# Fitting a minibinder to a Pectobacterium single-stranded DNA-binding protein

The surface covered by the binder was built mostly from beta strands: the target's N-terminal strand and a stretch of sheet from later in its chain, with many nonpolar side chains between them. The target was a single-stranded DNA-binding protein from Pectobacterium, and the binder was an 82-residue miniprotein.

Target sequence: MSLLLQGKFLGARNREFTNNSGSYSFYELGVENLRPDGWGGQQSVQTAVRIPKKFVDAGILDKFQRLVGKNVLVPVWVDAYSGKNGATVQITLESDLIDVLPDQK

Starting binder: MSQIFQFLLRYRGLQLRLSITFDDKNIVLKFIDEGGDEVVVTFPADKAHGSFSKARFLAYLEAELEEERRRQRRRRRRKRKS

All structures and outcomes here are computed predictions, plausible but never checked by measurement. Each step altered the best design so far, called the parent. Residues belong to the binder unless marked as the target's.

## Step 1

Change: F7->K + F22->L + A48->V. Predicted effect on the binder's hold on the target: much looser.

In the parent, F7 on the first strand lay against target L3, L4, L5, V76 and V78, while F22 on the second covered target V78, A80, A87 and V89. Loop residue A48 only grazed target S82. The variant could not be placed reliably on the target. A lysine charge among nonpolar side chains was a plausible cause, though the other changes may have contributed.

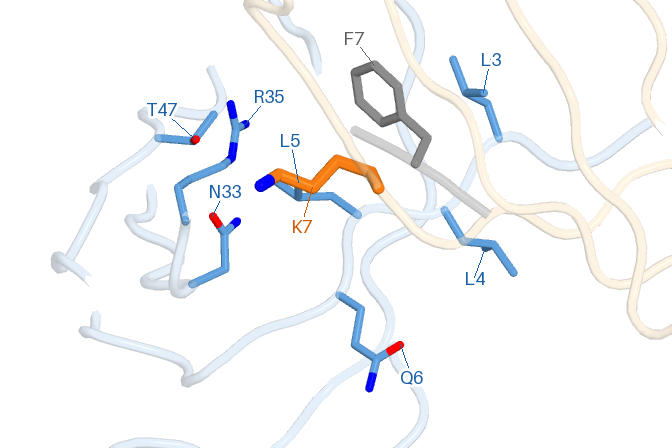
F7->K overlaid on the parent's pose near target L3, L4 and L5, with the old side chain gray, the new one orange and target residues blue. Throughout, dashed lines are the polar contacts of just the one model drawn; the text goes by what most predictions agree on, which may be fewer bonds.

## Step 2

When A45->S + F57->N was introduced into the parent, predicted binding was greatly weakened.

F57, in the helix, had rested on target M1 and W77, whereas loop residue A45 hardly reached target S82. No trustworthy pose emerged. Small, polar asparagine is a poor substitute for a ring against methionine and tryptophan, which made F57->N the likelier culprit.

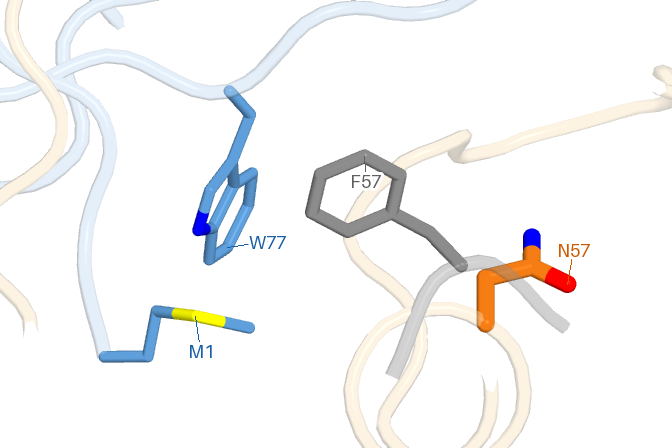
F57->N beside target M1 and W77.

## Step 3

The D24->A + K47->F + A55->R + E67->P variant was built from the parent. Toward the target, it was predicted to be the stronger binder.

In its loop, K47 had merely brushed target S82. F47 packed against target Y81, S82 and A87 and hydrogen-bonded to S82 through its own backbone. Q3 also gained a hydrogen bond to the backbone of target A87. Position 24 stayed marginal, and helix positions 55 and 67 made no lasting contact. The new ring offered the clearest explanation, although it was not tested alone. This variant became the parent.

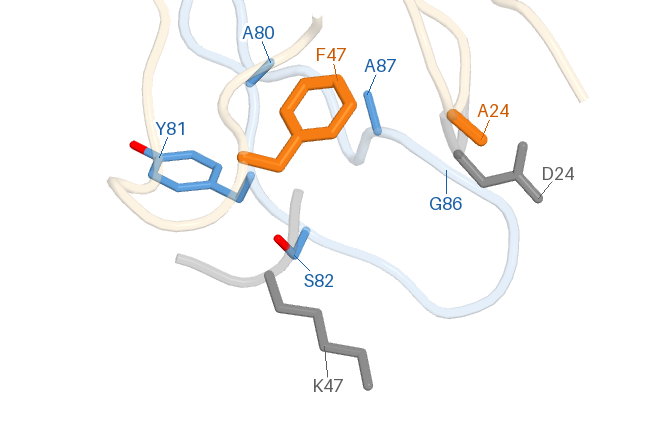
K47->F and D24->A near target Y81, S82, G86 and A87, with the old binder overlaid on the new pose.

## Step 4

In the model, the M1->W + L18->Y + F52->Y variant seemed to bind far less strongly than the parent.

The binder's M1 had been at the fringe of target N85, and L18, on the second strand, at the fringe of target L3. Loop residue F52 had leaned on target W77. All the replacements were larger, so crowding was possible, but without a dependable pose the cause stayed open.

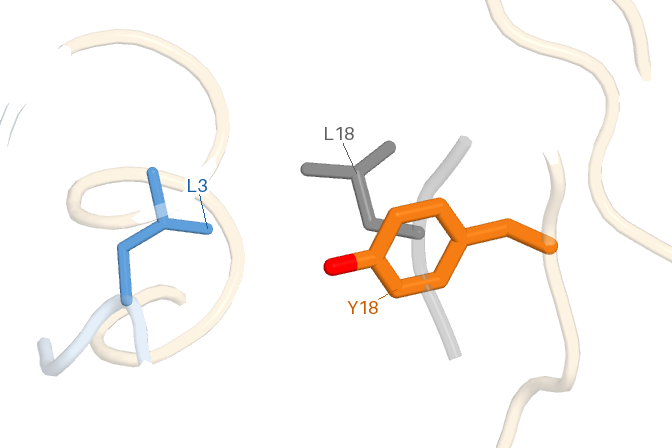
L18->Y near target L3, overlaid on the parent's pose.

## Step 5

Change: F7->I + G50->R + S51->D + L58->I. Modelled effect on the hold: much looser.

The model found no convincing arrangement. Isoleucine kept position 7 nonpolar but lacked the flat ring that had reached from target L3 to V78. The variant also altered L58, a helix contact with target M1, and put charges in a loop where G50 had no steady partner and S51 skimmed target D79 and A80. Any of these could have mattered.

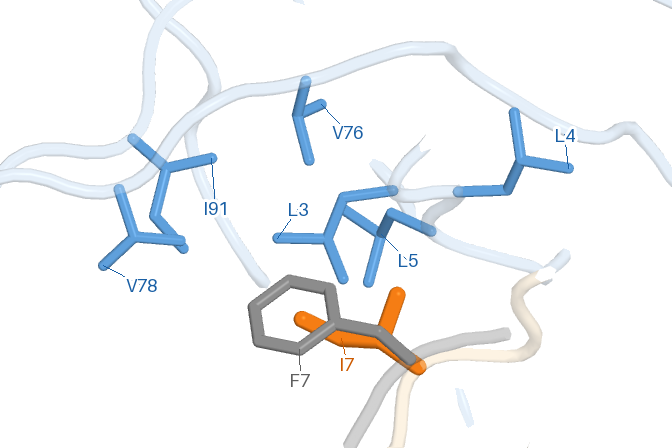
F7->I overlaid on the parent's pose among target L3, L5, V76 and V78.

## Step 6

With L8->V + K25->R introduced into the parent, computed binding was essentially unchanged.

Like L8, V8 packed on target L4 and shared a backbone hydrogen bond with it. Such strand pairing uses main-chain atoms, and valine sits comfortably in strands, which probably explained the tolerance. Loop position 25 stayed clear of the target. The parent was kept.

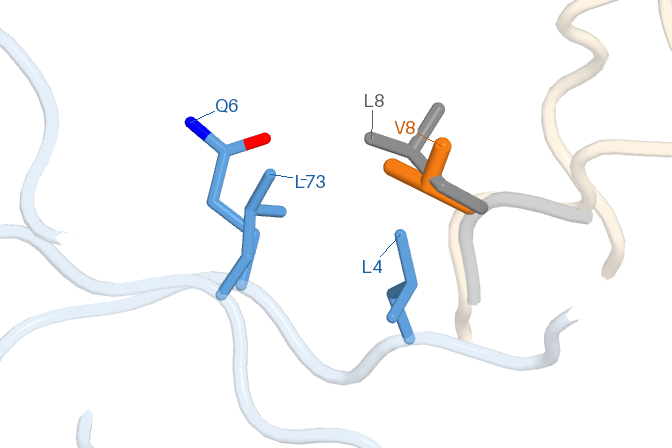
L8->V beside target L4, Q6 and L73.

## Step 7

The Q3->L + Q6->Y + L8->M + L18->D variant, built from the parent, was predicted to be by far the weaker binder.

Leucine could not supply the hydrogen bond from Q3 to the backbone of target A87. Q6 had only skirted target L5, L8 had paired with target L4, and aspartate brought a charge to position 18, near nonpolar target L3. With no credible pose, these effects could not be separated.

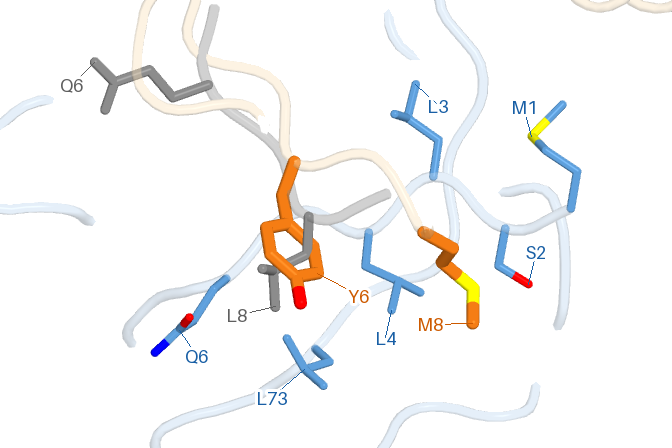
L8->M and Q6->Y overlaid on the parent's pose near target L3, L4, Q6 and L73.

## Step 8

It seemed from the prediction that Y11->F + K25->R bound about as strongly as the parent.

Either ring at position 11, on the first strand, packed against target M1, so the tyrosine hydroxyl appeared dispensable. R25 again found no partner, and the parent stayed.

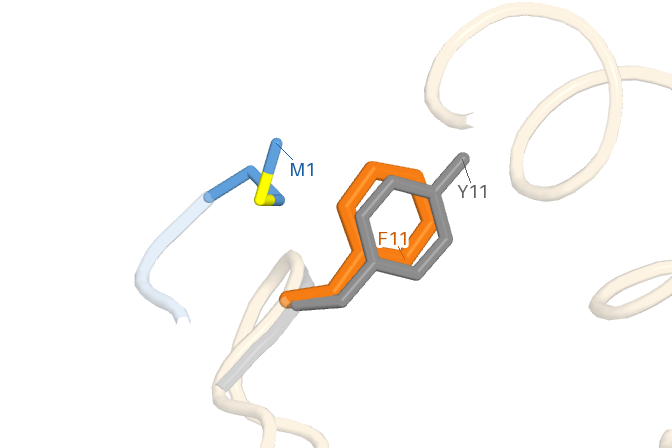
Y11->F beside target M1.

## Step 9

Change: L8->V + P44->D. Expected effect on the hold: neither tighter nor looser.

V8 preserved the backbone bond and packing with target L4 and this time also touched target L73, without evident benefit. Position 44, on the fourth strand, made no steady contact as proline or aspartate. Neither change was carried forward.

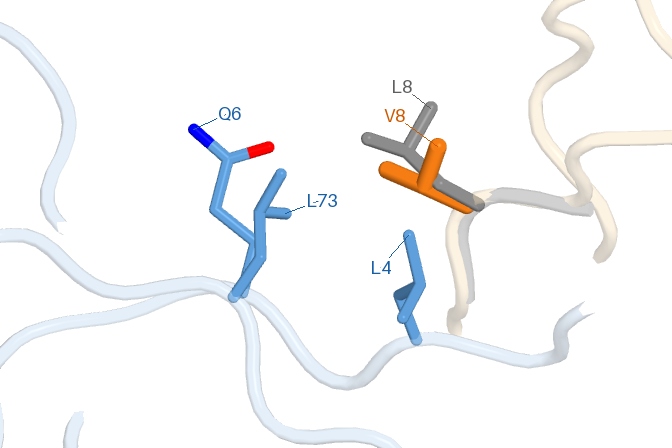
L8->V with target L4, Q6 and L73.

## Step 10

When F7->L + L9->F + L18->F + F52->I was introduced, predicted binding fell far below the parent's.

The variant had no reliable pose. It removed the rings that had met target L3, L4, L5, V76 and V78 (F7) and target W77 (F52). It added rings at position 9, which had packed on target M1, and at peripheral position 18. Overall greasiness was similar, suggesting that side-chain shape and placement mattered.

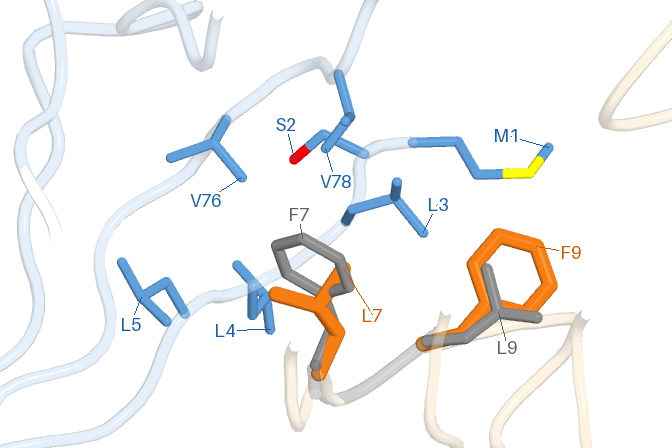
F7->L and L9->F near target M1, L3, L5 and V78.

## Step 11

The F7->W + R10->N + F47->H variant was made from the parent. It was modelled as much the weaker binder.

Tryptophan may have been too bulky for the site F7 filled. However, R10 had paired its backbone with target S2 and packed on target L4, and histidine put a more polar ring where F47 had met target Y81, S82 and A87. The model could not settle on a pose, leaving each a suspect.

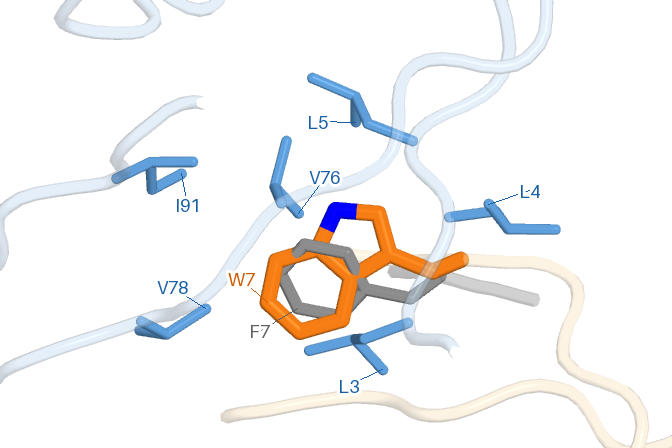
F7->W overlaid on the parent's pose among target L3, L5, V76 and V78.

## Step 12

The F7->L + L8->Y + A24->S + F57->W variant appeared, by computation, to bind far less strongly than the parent.

Its placement was again uncertain. Larger rings replaced L8, against target L4, and F57, against target M1 and W77, while A24 had scarcely met target G86. Every replacement of F7 had now accompanied a large predicted loss. That suggested a need for phenylalanine's particular shape, although F7 was never changed alone.

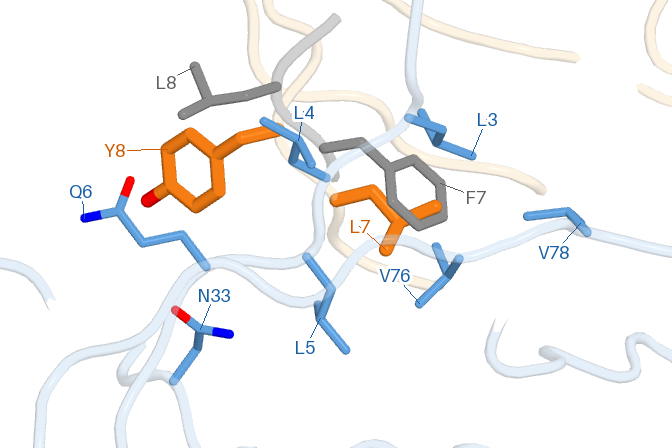
F7->L and L8->Y near target L3, L4, L5 and V78.

## Step 13

Change: D23->A + K54->S. Predicted effect on the hold: tighter.

K54, in the helix, had packed on target M1 and W77 and formed a salt bridge with target E94. S54 instead lay against target V78, hydrogen-bonding to its backbone through both main chain and side chain. Nearby, F52 gained a backbone bond to target A80, R55 settled on target W77 and L61 reached target M1. Packing was lost between F52 and target W77, F57 and target M1, and L8 and target L4.

A small side chain probably let this segment approach the target's strand, though D23->A, in a loop without contacts, may have helped indirectly. This variant became the parent.

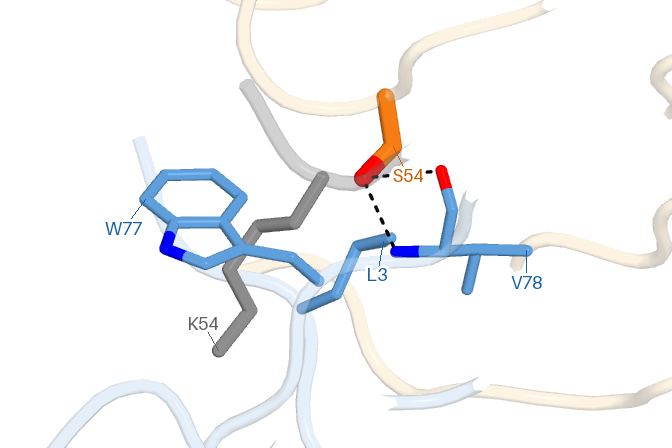
K54->S near target W77 and V78, with the old binder overlaid on the new pose.

## Step 14

When L9->M + Y11->F was introduced into the parent, predicted binding was weakened.

F11 still packed on target M1, but position 9 moved from target M1 to L3. R10 lost its backbone bond to target S2, L61 its packing on target M1, and E62 its hydrogen bond to that residue's backbone. Since Y11->F had been neutral in an earlier parent, L9->M more likely unsettled the grip on the target's N terminus.

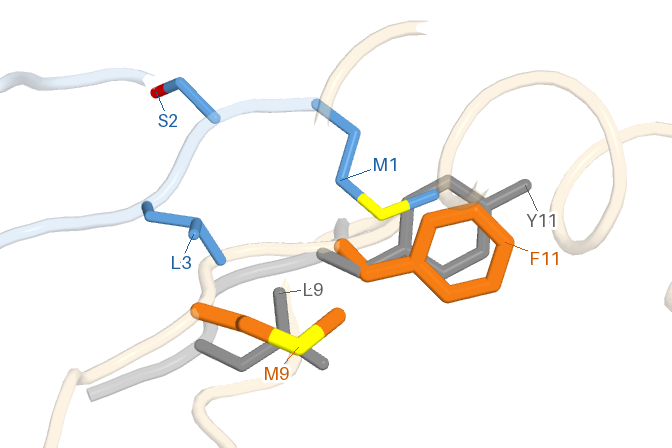
L9->M and Y11->F beside target M1, S2 and L3.

## Step 15

The Q6->D + F52->W + S82->Q variant was built from the parent and was expected to be the stronger binder.

Q6 had only grazed target L5 and R35, whereas negatively charged D6 formed a salt bridge with that arginine. W52 retained the backbone bond to target A80, and its larger ring added packing on target V78. The binder's last residue, 82, stayed out of contact, and R10 lost a salt bridge to target D99. Either new contact could have driven the gain. This variant became the parent.

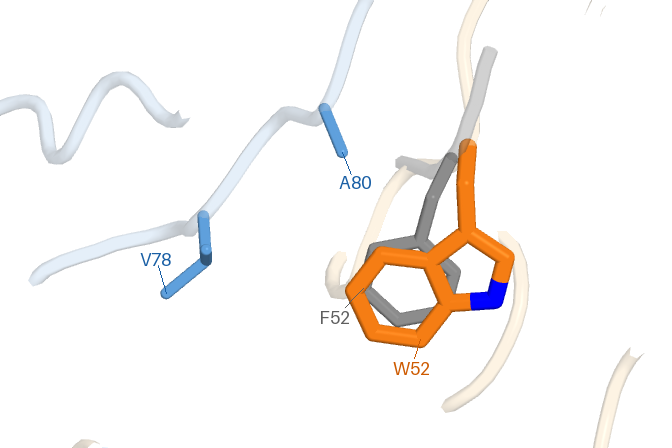
F52->W beside target V78 and A80.

## Step 16

The model suggested that S51->V + W52->F + S53->T bound far less strongly than the parent.

In this loop, position 51 lost its packing on target Y81 and position 53 its hydrogen bond to target D79. F52 still touched target V78 but no longer bonded to target A80, and F47 left target A80, Y81 and S82. Phenylalanine had supported the A80 bond before, so the branched valine and threonine were likelier to have distorted the loop.

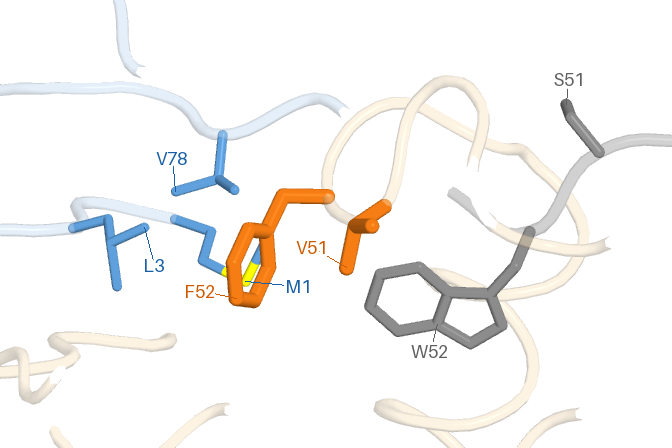
W52->F and S51->V with target M1, L3 and V78, the old binder overlaid on the new pose.

## Step 17

Change: L8->R + L9->I + L58->E. Computed effect on the hold: looser.

Position 8 switched its backbone partner from target L4 to Q6, position 9 moved from target M1 to L3, and R10 lost its bond to target S2. Together these suggested that the strand had slipped. Charged E58 barely reached target M1, which leucine had covered, and F47 came away from target A80 and Y81.

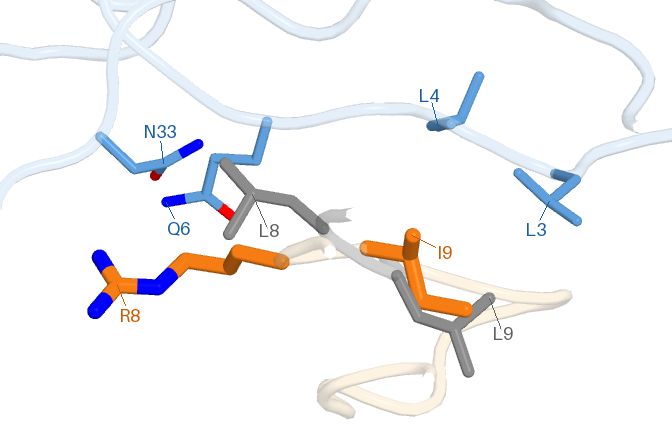
L8->R and L9->I near target L3, L4 and Q6, with the old binder overlaid on the new pose.

## Step 18

Introducing F5->L + L8->R + S51->E into the parent weakened predicted binding.

F5, on the first strand, had spanned target T47, V89 and I91, but leucine reached only I91. R8 kept the backbone bond to target L4, hydrogen-bonded to target Q6 and packed on target L73, so arginine did not itself force the strand to slip. E51 still lay on target Y81. New contacts of Q3, R10 and G50 with target V89, D99 and S82, respectively, did not compensate. The lost ring was the most apparent cost.

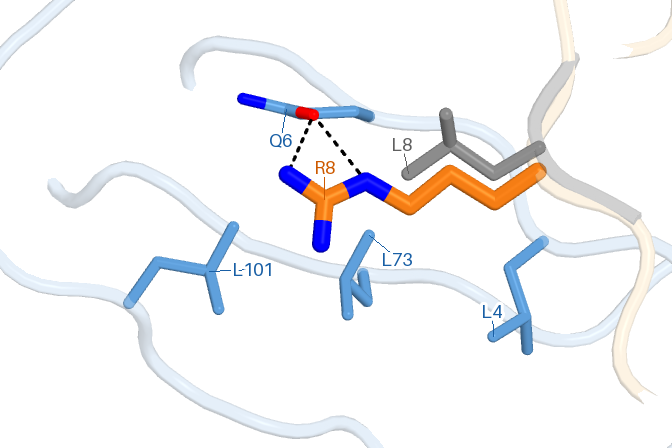
L8->R beside target L4, Q6, L73 and L101.

## Step 19

The F5->E + F22->M + W52->F + S54->D variant, built from the parent, was predicted to be much the weaker binder.

The pose shifted. E5 lost all steady contact, and M22 held target A87 and V89 but not V78 or A80. D54 gave up the bonds to target V78 and only brushed target W77, while the backbone bond of position 52 moved from target A80 to V78. F7 left target L3 and L4 and met target I91, and L8 paired with target Q6. Charges at a nonpolar patch and a close backbone approach plausibly drove the rearrangement.

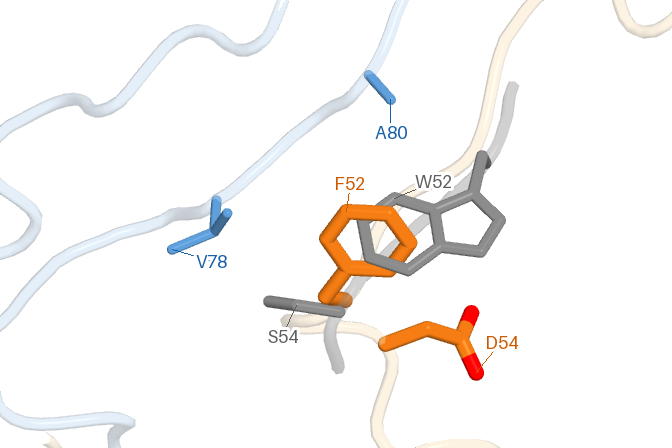
W52->F and S54->D near target V78 and A80, with the old binder overlaid on the new pose.

## The final design

The best design came from step 15 and also carried the changes of steps 3 and 13. It had a confidently modelled interface and was predicted to bind far better than the start.

Final binder: MSQIFDFLLRYRGLQLRLSITFAAKNIVLKFIDEGGDEVVVTFPADFAHGSWSSRRFLAYLEAELEPERRRQRRRRRRKRKQ

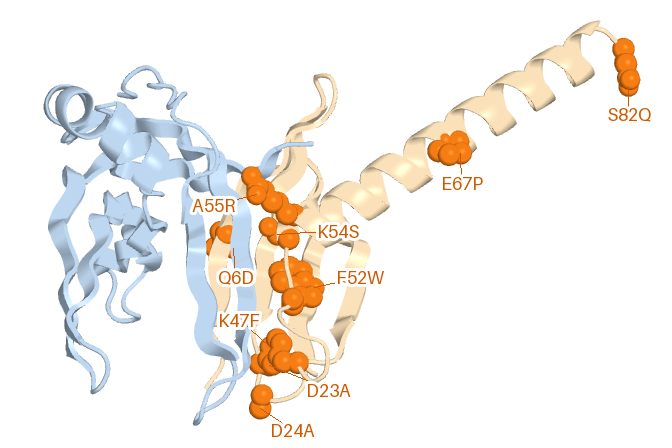
The whole final complex, with the target pale blue, the binder pale orange and side chains that differ from the start as orange spheres.

## What this target wants

The predictions favored a binder strand paired through L8 and R10 with target L4 and S2. Phenylalanines at 5, 7 and 22 covered the nonpolar face around target L3, L5, V78, V89 and I91, and leucines at 9, 58 and 61 gathered around target M1. Valine was tolerated at 8 and phenylalanine at 11, at least in an earlier parent.

Along target V78 to S82, the favored designs had aromatic rings at 47 and 52 and small serines at 51, 53 and 54. Aspartate at 6 complemented target R35, and arginine at 55 met target W77 and E94.

The predictions argued against replacing F7, shrinking F5, swapping L9, putting charge at 5 or 58 or an acid at 54, and placing branched side chains at 51 and 53 together. Because changes always came in groups, these preferences remain inferences from the model.